Scientist: How does a nanobody grip a site that mixes greasy side chains, positive charges and a strand's exposed backbone? The target is a BolA-like protein from rosids: MASRAAIAMLSRAQRIKSNLQSALEASLLEIEDVSHQHASHAAVRASGSDGETHFNVKIVSTKFEGKSLVNRHRMVYDALADELQSGLHALSIVAKTPQEIAKK

The starting nanobody is: QVKLQESGGGLVQPGESLTLSCAVSVRIFLSLDSGWYRQAPGKQREMVASIFSDGTPKYLDSVKGRFTVSRDNTKNTVKLQMNSLKPEDTAIYYCNAIIFEDEYSTLYWGQGTQVTVSS

Colleague: It has to cover the greasy parts while satisfying any polar groups it buries. Every structure and outcome we discuss is computed, not measured. Numbering runs sequentially along each chain, without an antibody scheme.

At the start, the binder's CDR3 loop pairs with the target strand at Leu91 and Ile93 and rests against helical Val70, His73 and Tyr77. CDR1 and CDR2 meet target Arg74. Each step mutates the parent sequence, the best binder so far.

Scientist: Is glutamate in place of Phe52, in CDR2, beneficial, detrimental or neutral?

Colleague: Neutral, by prediction. Packing against target Arg74 becomes a salt bridge with it. Arginine offers both a flat face and a charge, so these may be comparable ways to hold it. The parent stays.

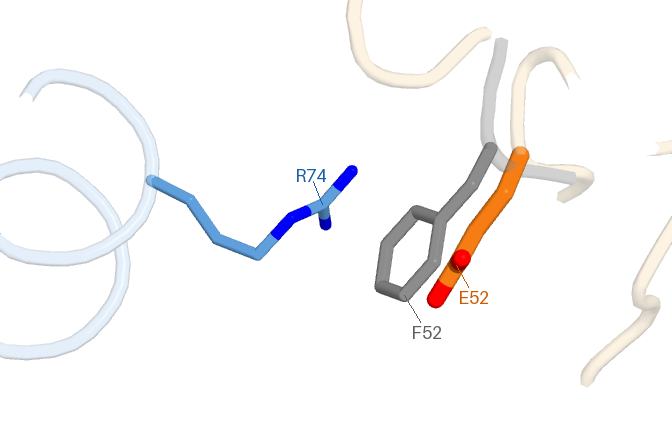
Glutamate in place of Phe52 near Arg74, with the old side chain gray, the new one orange and the target blue. In every panel, a dashed line is a polar contact in that particular model; the text goes by what most predictions agree on, which may be fewer bonds.

Scientist: With valine in place of Glu103 and threonine in place of Tyr104, in CDR3, is binding tighter or looser?

Colleague: Neither; predicted binding is similar, so the parent stays. Valine gives up the salt bridge and packing with target Lys96, while position 104 shifts from target Val94 to Ser92. Binder Phe100 and Thr106 gain contacts, which may compensate.

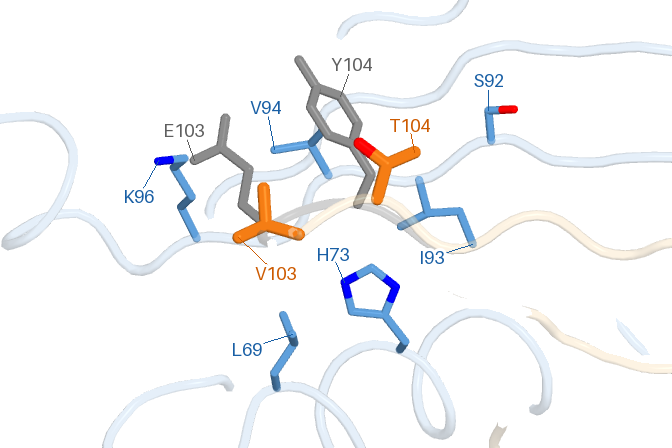
Valine for Glu103 and threonine for Tyr104, with target Ser92, Val94 and Lys96.

Scientist: Will tyrosine in place of Asp33, in CDR1, plus valine in place of Glu103 engage the target more strongly?

Colleague: No, less strongly in the model, and both are dropped. The salt bridges to target Arg74 and Lys96 disappear, as does backbone pairing with Leu91 and Ile93. Valine was tolerated before, so I suspect the tyrosine, which finds no steady contact, or the combination.

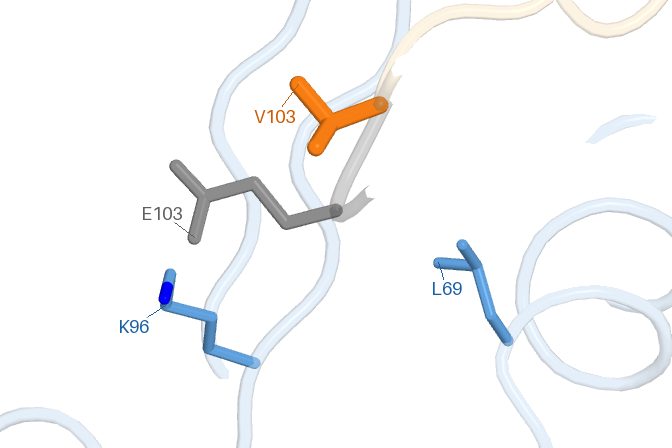
Valine for Glu103, with target Leu69 and Lys96.

Scientist: Do leucine in place of Phe52, aspartate in place of Glu103 and asparagine in place of Thr106 make a weaker binder?

Colleague: No, predicted binding is essentially unchanged. Leucine still lies against target Arg74, aspartate keeps the Lys96 salt bridge, and asparagine adds a hydrogen bond to Ser92. The chemistry is largely conserved, and the parent stays.

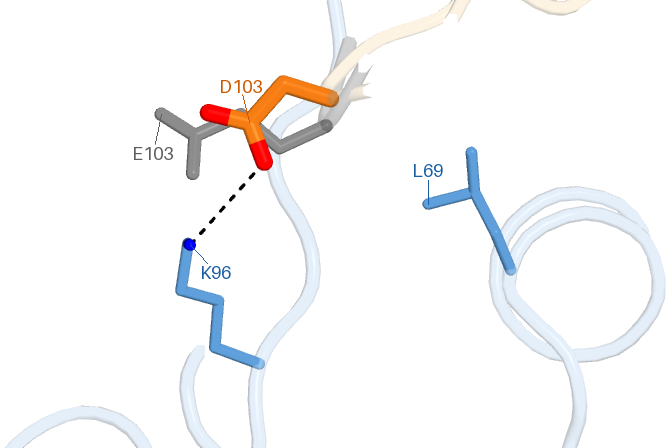
Aspartate for Glu103, with target Leu69 and Lys96.

Scientist: Is lysine in place of Asp33, with methionine in place of Leu107 in CDR3, an improvement or a regression?

Colleague: Neither; it is predicted to perform on par and is not kept. Lysine forfeits the salt bridge to target Arg74, while methionine extends the packing from target Leu84 to Tyr77 and Ala90. A loss and a gain may be cancelling.

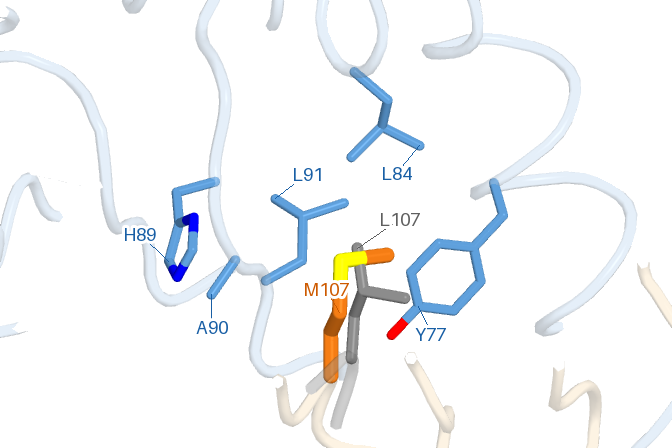
Methionine for Leu107, with target Tyr77, Leu84 and Ala90.

Scientist: Do threonine in place of Ser31, in CDR1, and leucine in place of Phe52 render the binder less effective?

Colleague: No, it is modelled as equally effective, leaving the parent in place. Neither residue at 31 touches the target steadily, and leucine again packs against target Arg74. Position 52 apparently needs no aromatic ring.

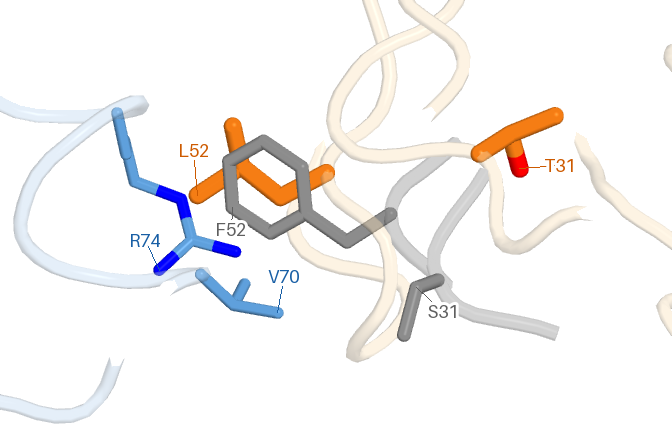
Leucine for Phe52 and threonine for Ser31, with target Val70 and Arg74.

Scientist: How would you label proline in place of Phe100 with lysine in place of Asp102, both in CDR3?

Colleague: Strongly detrimental by prediction, so we discard them. No reliable binding arrangement emerges. Proline removes the ring that covered target Val70 and His73 and constrains the backbone, while lysine reverses a charge near a basic surface. Either could be responsible.

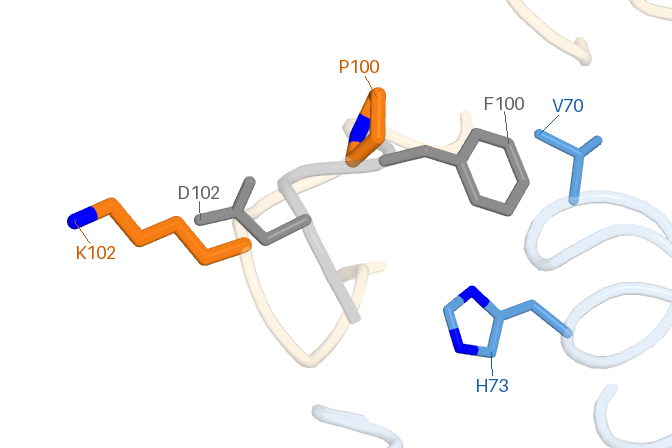
Proline for Phe100 and lysine for Asp102, with target Val70 and His73.

Scientist: Does phenylalanine in place of Leu107 bind more tightly or more loosely?

Colleague: More tightly, the model predicts, and this becomes the parent. Leucine packed against target Leu84; phenylalanine spans Leu84 and Tyr77, keeps the backbone pairing with Leu91 and adds a backbone hydrogen bond to Tyr77. The broader ring probably fills this hydrophobic patch better, outweighing contacts lost by binder Phe52 and Trp109.

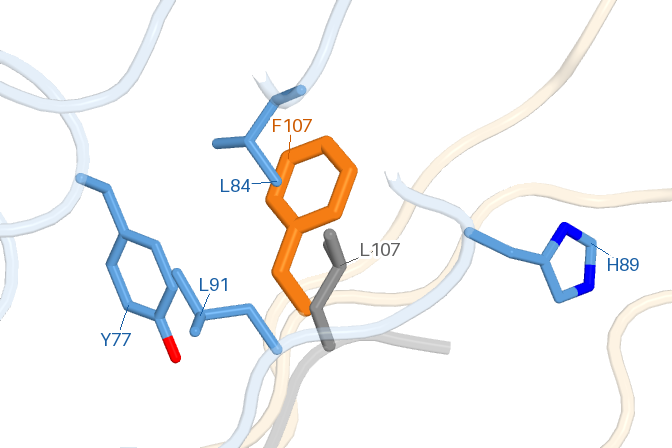
Phenylalanine for Leu107, with target Tyr77, Leu84 and Leu91.

Scientist: Will serine in place of Asp33, aspartate in place of Thr106 and tryptophan in place of Phe107 strengthen engagement?

Colleague: No, predicted engagement is far weaker, and all are rejected. The complex is too uncertain to read new contacts. Serine cannot form the salt bridge to target Arg74, aspartate puts a charge where threonine met target Ser92, and tryptophan may be too bulky, but their effects cannot be separated.

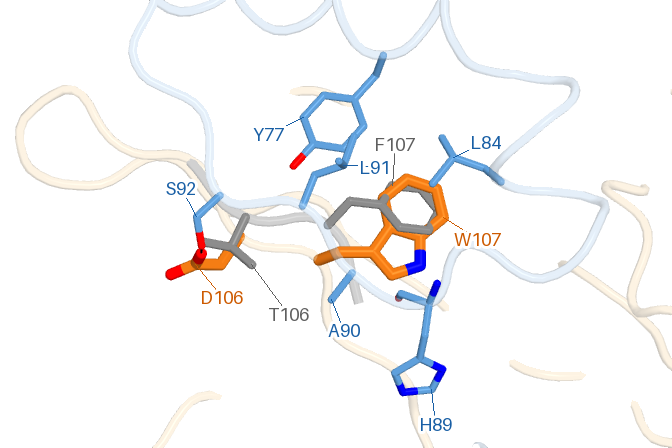
Tryptophan for Phe107 and aspartate for Thr106, with target Tyr77, Leu84 and Ser92.

Scientist: Do glycine in place of Asp102, arginine in place of Tyr104 and asparagine in place of Tyr108, all in CDR3, weaken binding?

Colleague: No, predicted binding is far stronger, and all three carry forward. Arginine keeps the packing on target Val94 and adds a hydrogen bond to Ser92, as its long stem and polar tip allow. Glycine only grazes the target, and asparagine loosens the contact with target Ala90. Elsewhere, binder Ser53 bonds to target Arg74 and binder Ser105 packs against target Tyr77. Glycine may let the loop settle, but no single mutation can be credited.

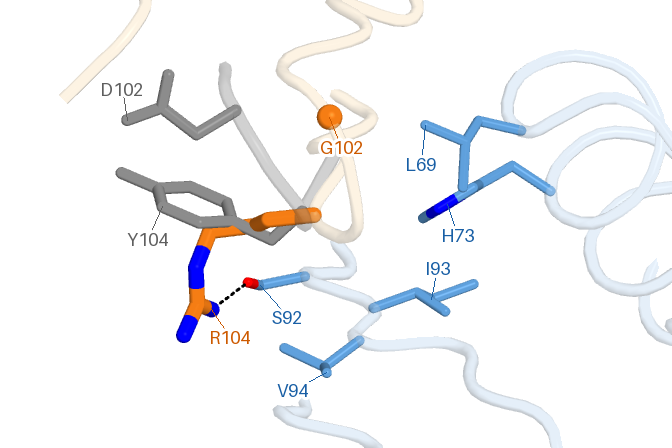
Arginine for Tyr104 and glycine for Asp102, with target Leu69, His73, Ser92 and Val94.

Scientist: Improvement or regression: proline in place of Ile28 in CDR1, aspartate in place of Glu103 and leucine in place of Phe107?

Colleague: A large predicted regression, so none is kept. Position 28 has no steady contact either way. Aspartate retains the salt bridge to target Lys96 but loses the packing there and the backbone bonds to His73 and Ala95. Leucine gives up target Tyr77, undoing an earlier gain, which probably contributes.

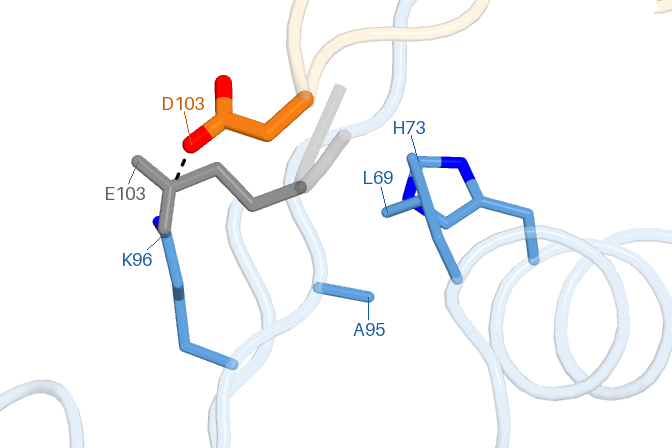
Aspartate for Glu103, with target His73, Ala95 and Lys96.

Scientist: Is the binder less effective with asparagine in place of Ile98, phenylalanine in place of Gly102 and leucine in place of Ser105?

Colleague: Yes, far less by prediction, and the parent stands. The model finds no convincing placement. In the parent's CDR3, Ile98 packs against target Tyr77, and Ser105 hydrogen-bonds to target His73 and Tyr77. Asparagine is less greasy, leucine lacks the hydroxyl, and phenylalanine adds bulk; any could disrupt the fit.

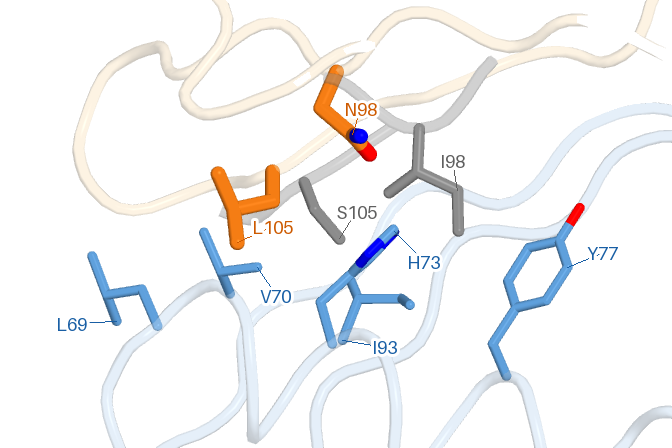
Leucine for Ser105 and asparagine for Ile98, with target His73, Tyr77 and Ile93.

Scientist: What label fits serine in place of Gly102 with tyrosine in place of Phe107?

Colleague: Strongly detrimental in the prediction; both are dropped. Tyrosine keeps the packing on target Tyr77 and Leu84 and adds Leu91, while serine hardly touches the target. Binder Ser53 and Trp109 lose contacts, but that scarcely explains so large a fall. Burying a hydroxyl or losing glycine's flexibility might.

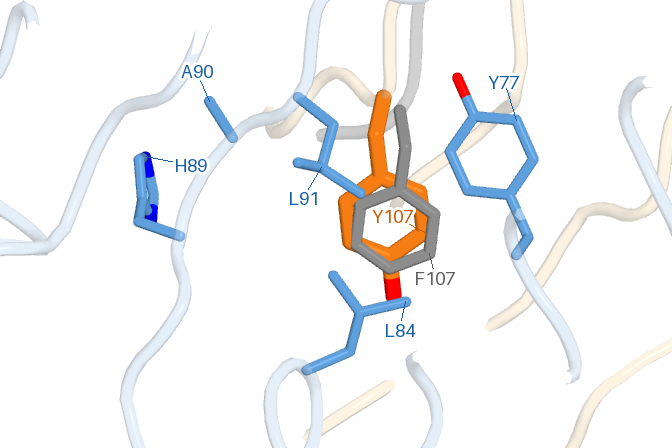
Tyrosine for Phe107, with target Tyr77, Leu84 and Leu91.

Scientist: Tighter or looser with lysine in place of Gly102 and leucine in place of Phe107?

Colleague: Much looser, as modelled, so the parent stays. Leucine keeps the backbone pairing with target Leu91 but packs against neither Tyr77 nor Leu84, and binder Trp109 also leaves Leu84. Lysine merely brushes target Leu69. The poorly filled patch is a plausible cause, though losing glycine may also matter.

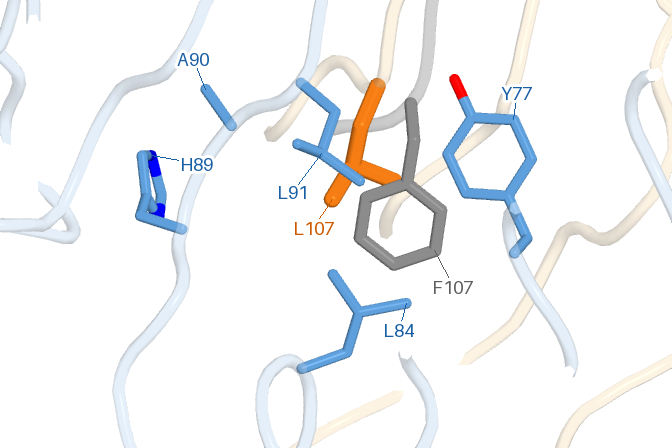
Leucine for Phe107, with target Tyr77, Leu84 and Leu91.

Scientist: Will asparagine in place of Phe52 and leucine in place of Ser53, in CDR2, engage the target more strongly?

Colleague: No, less strongly by prediction, and neither is kept. Position 52 only skims target Arg74 before and after. Leucine trades serine's hydrogen bond to Arg74 for packing on target Val70, suggesting that the polar partner is worth more here.

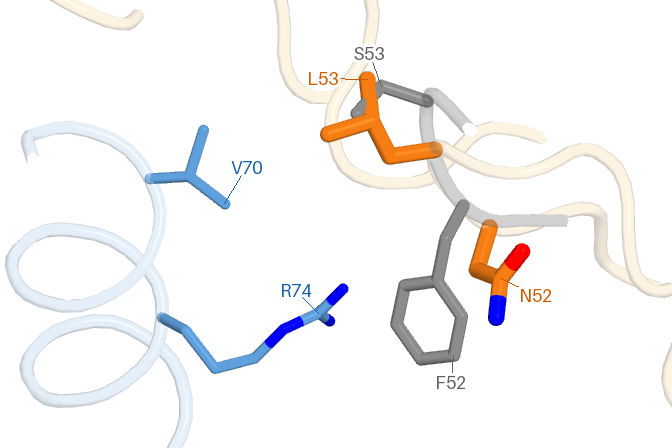
Leucine for Ser53 and asparagine for Phe52, with target Val70 and Arg74.

Scientist: Do tryptophan in place of Leu32, in CDR1, and glutamine in place of Glu103 make a weaker binder?

Colleague: No, a stronger one in the model, and both join the parent. Glutamine keeps the backbone bonds and the packing on target Lys96, exchanging the salt bridge for a hydrogen bond to target Glu100. A neutral amide may suit a spot flanked by both charges. Binder Gly102 also gains a backbone bond to target His73. Tryptophan makes no steady contact, though it could help indirectly.

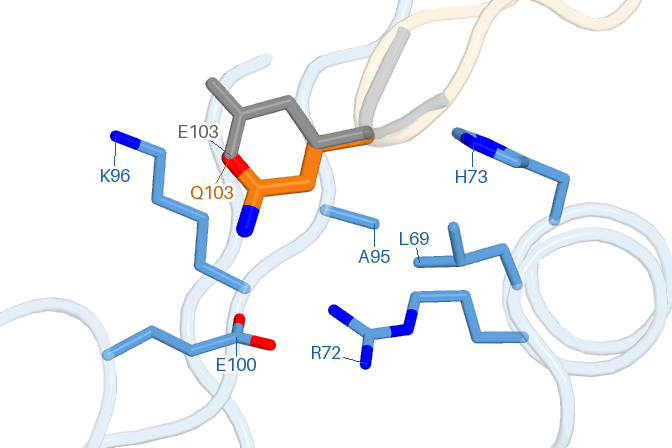
Glutamine for Glu103, with target His73, Ala95, Lys96 and Glu100.

Scientist: Are asparagine in place of Ser53, aspartate in place of Gln103 and tyrosine in place of Asn108 an improvement or a regression?

Colleague: A predicted regression, so they are dropped. Asparagine loses the hydrogen bond to target Arg74, aspartate swaps the bond to target Glu100 for a Lys96 salt bridge, and tyrosine barely reaches target His89. Binder Gly102 and Trp109 lose backbone bonds too. Restoring the salt bridge apparently cannot offset the rest.

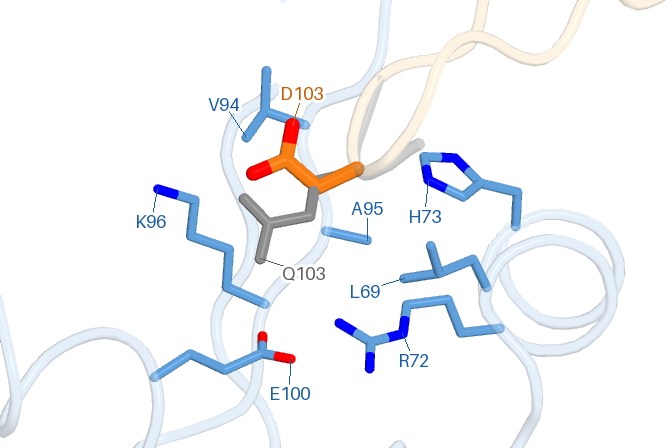
Aspartate for Gln103, with target Ala95, Lys96 and Glu100.

Scientist: Which design is best overall?

Colleague: The one carrying Trp32, Gly102, Gln103, Arg104, Phe107 and Asn108. It is predicted to bind far better than the start, with a confidently modelled interface: QVKLQESGGGLVQPGESLTLSCAVSVRIFLSWDSGWYRQAPGKQREMVASIFSDGTPKYLDSVKGRFTVSRDNTKNTVKLQMNSLKPEDTAIYYCNAIIFEGQRSTFNWGQGTQVTVSS

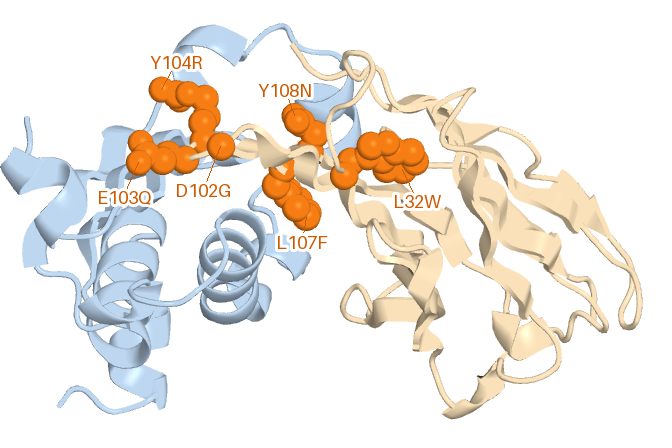
The final complex, with the target pale blue, the binder pale orange and side chains that differ from the start as orange spheres.

Scientist: So what does this target want from a binder?

Colleague: The predictions favor a CDR3 that pairs its backbone with target Leu91, Ile93 and Ala95 while covering the neighboring helices. Phenylalanine at binder 107, against target Tyr77 and Leu84, is the one gain isolated by a single mutation. Hydrophobic Ile98 and Phe100 cover target Tyr77, Val70 and His73, small polar Ser105 bonds to His73 and Tyr77, and framework Trp109 meets target Leu84 and His89.

With less certainty, since they arrived in groups, the predictions favor glycine at 102, arginine at 104 and glutamine at 103. Target Arg74 suits an acid at binder 33 and a small hydroxyl at 53, while 52 is permissive.

Designs that replace Phe107 or Gly102, put proline at 100 or add bulk at 53 or 105 are predicted to fare worse, although always alongside other mutations. Avoid trading close packing and backbone pairing for a salt bridge alone.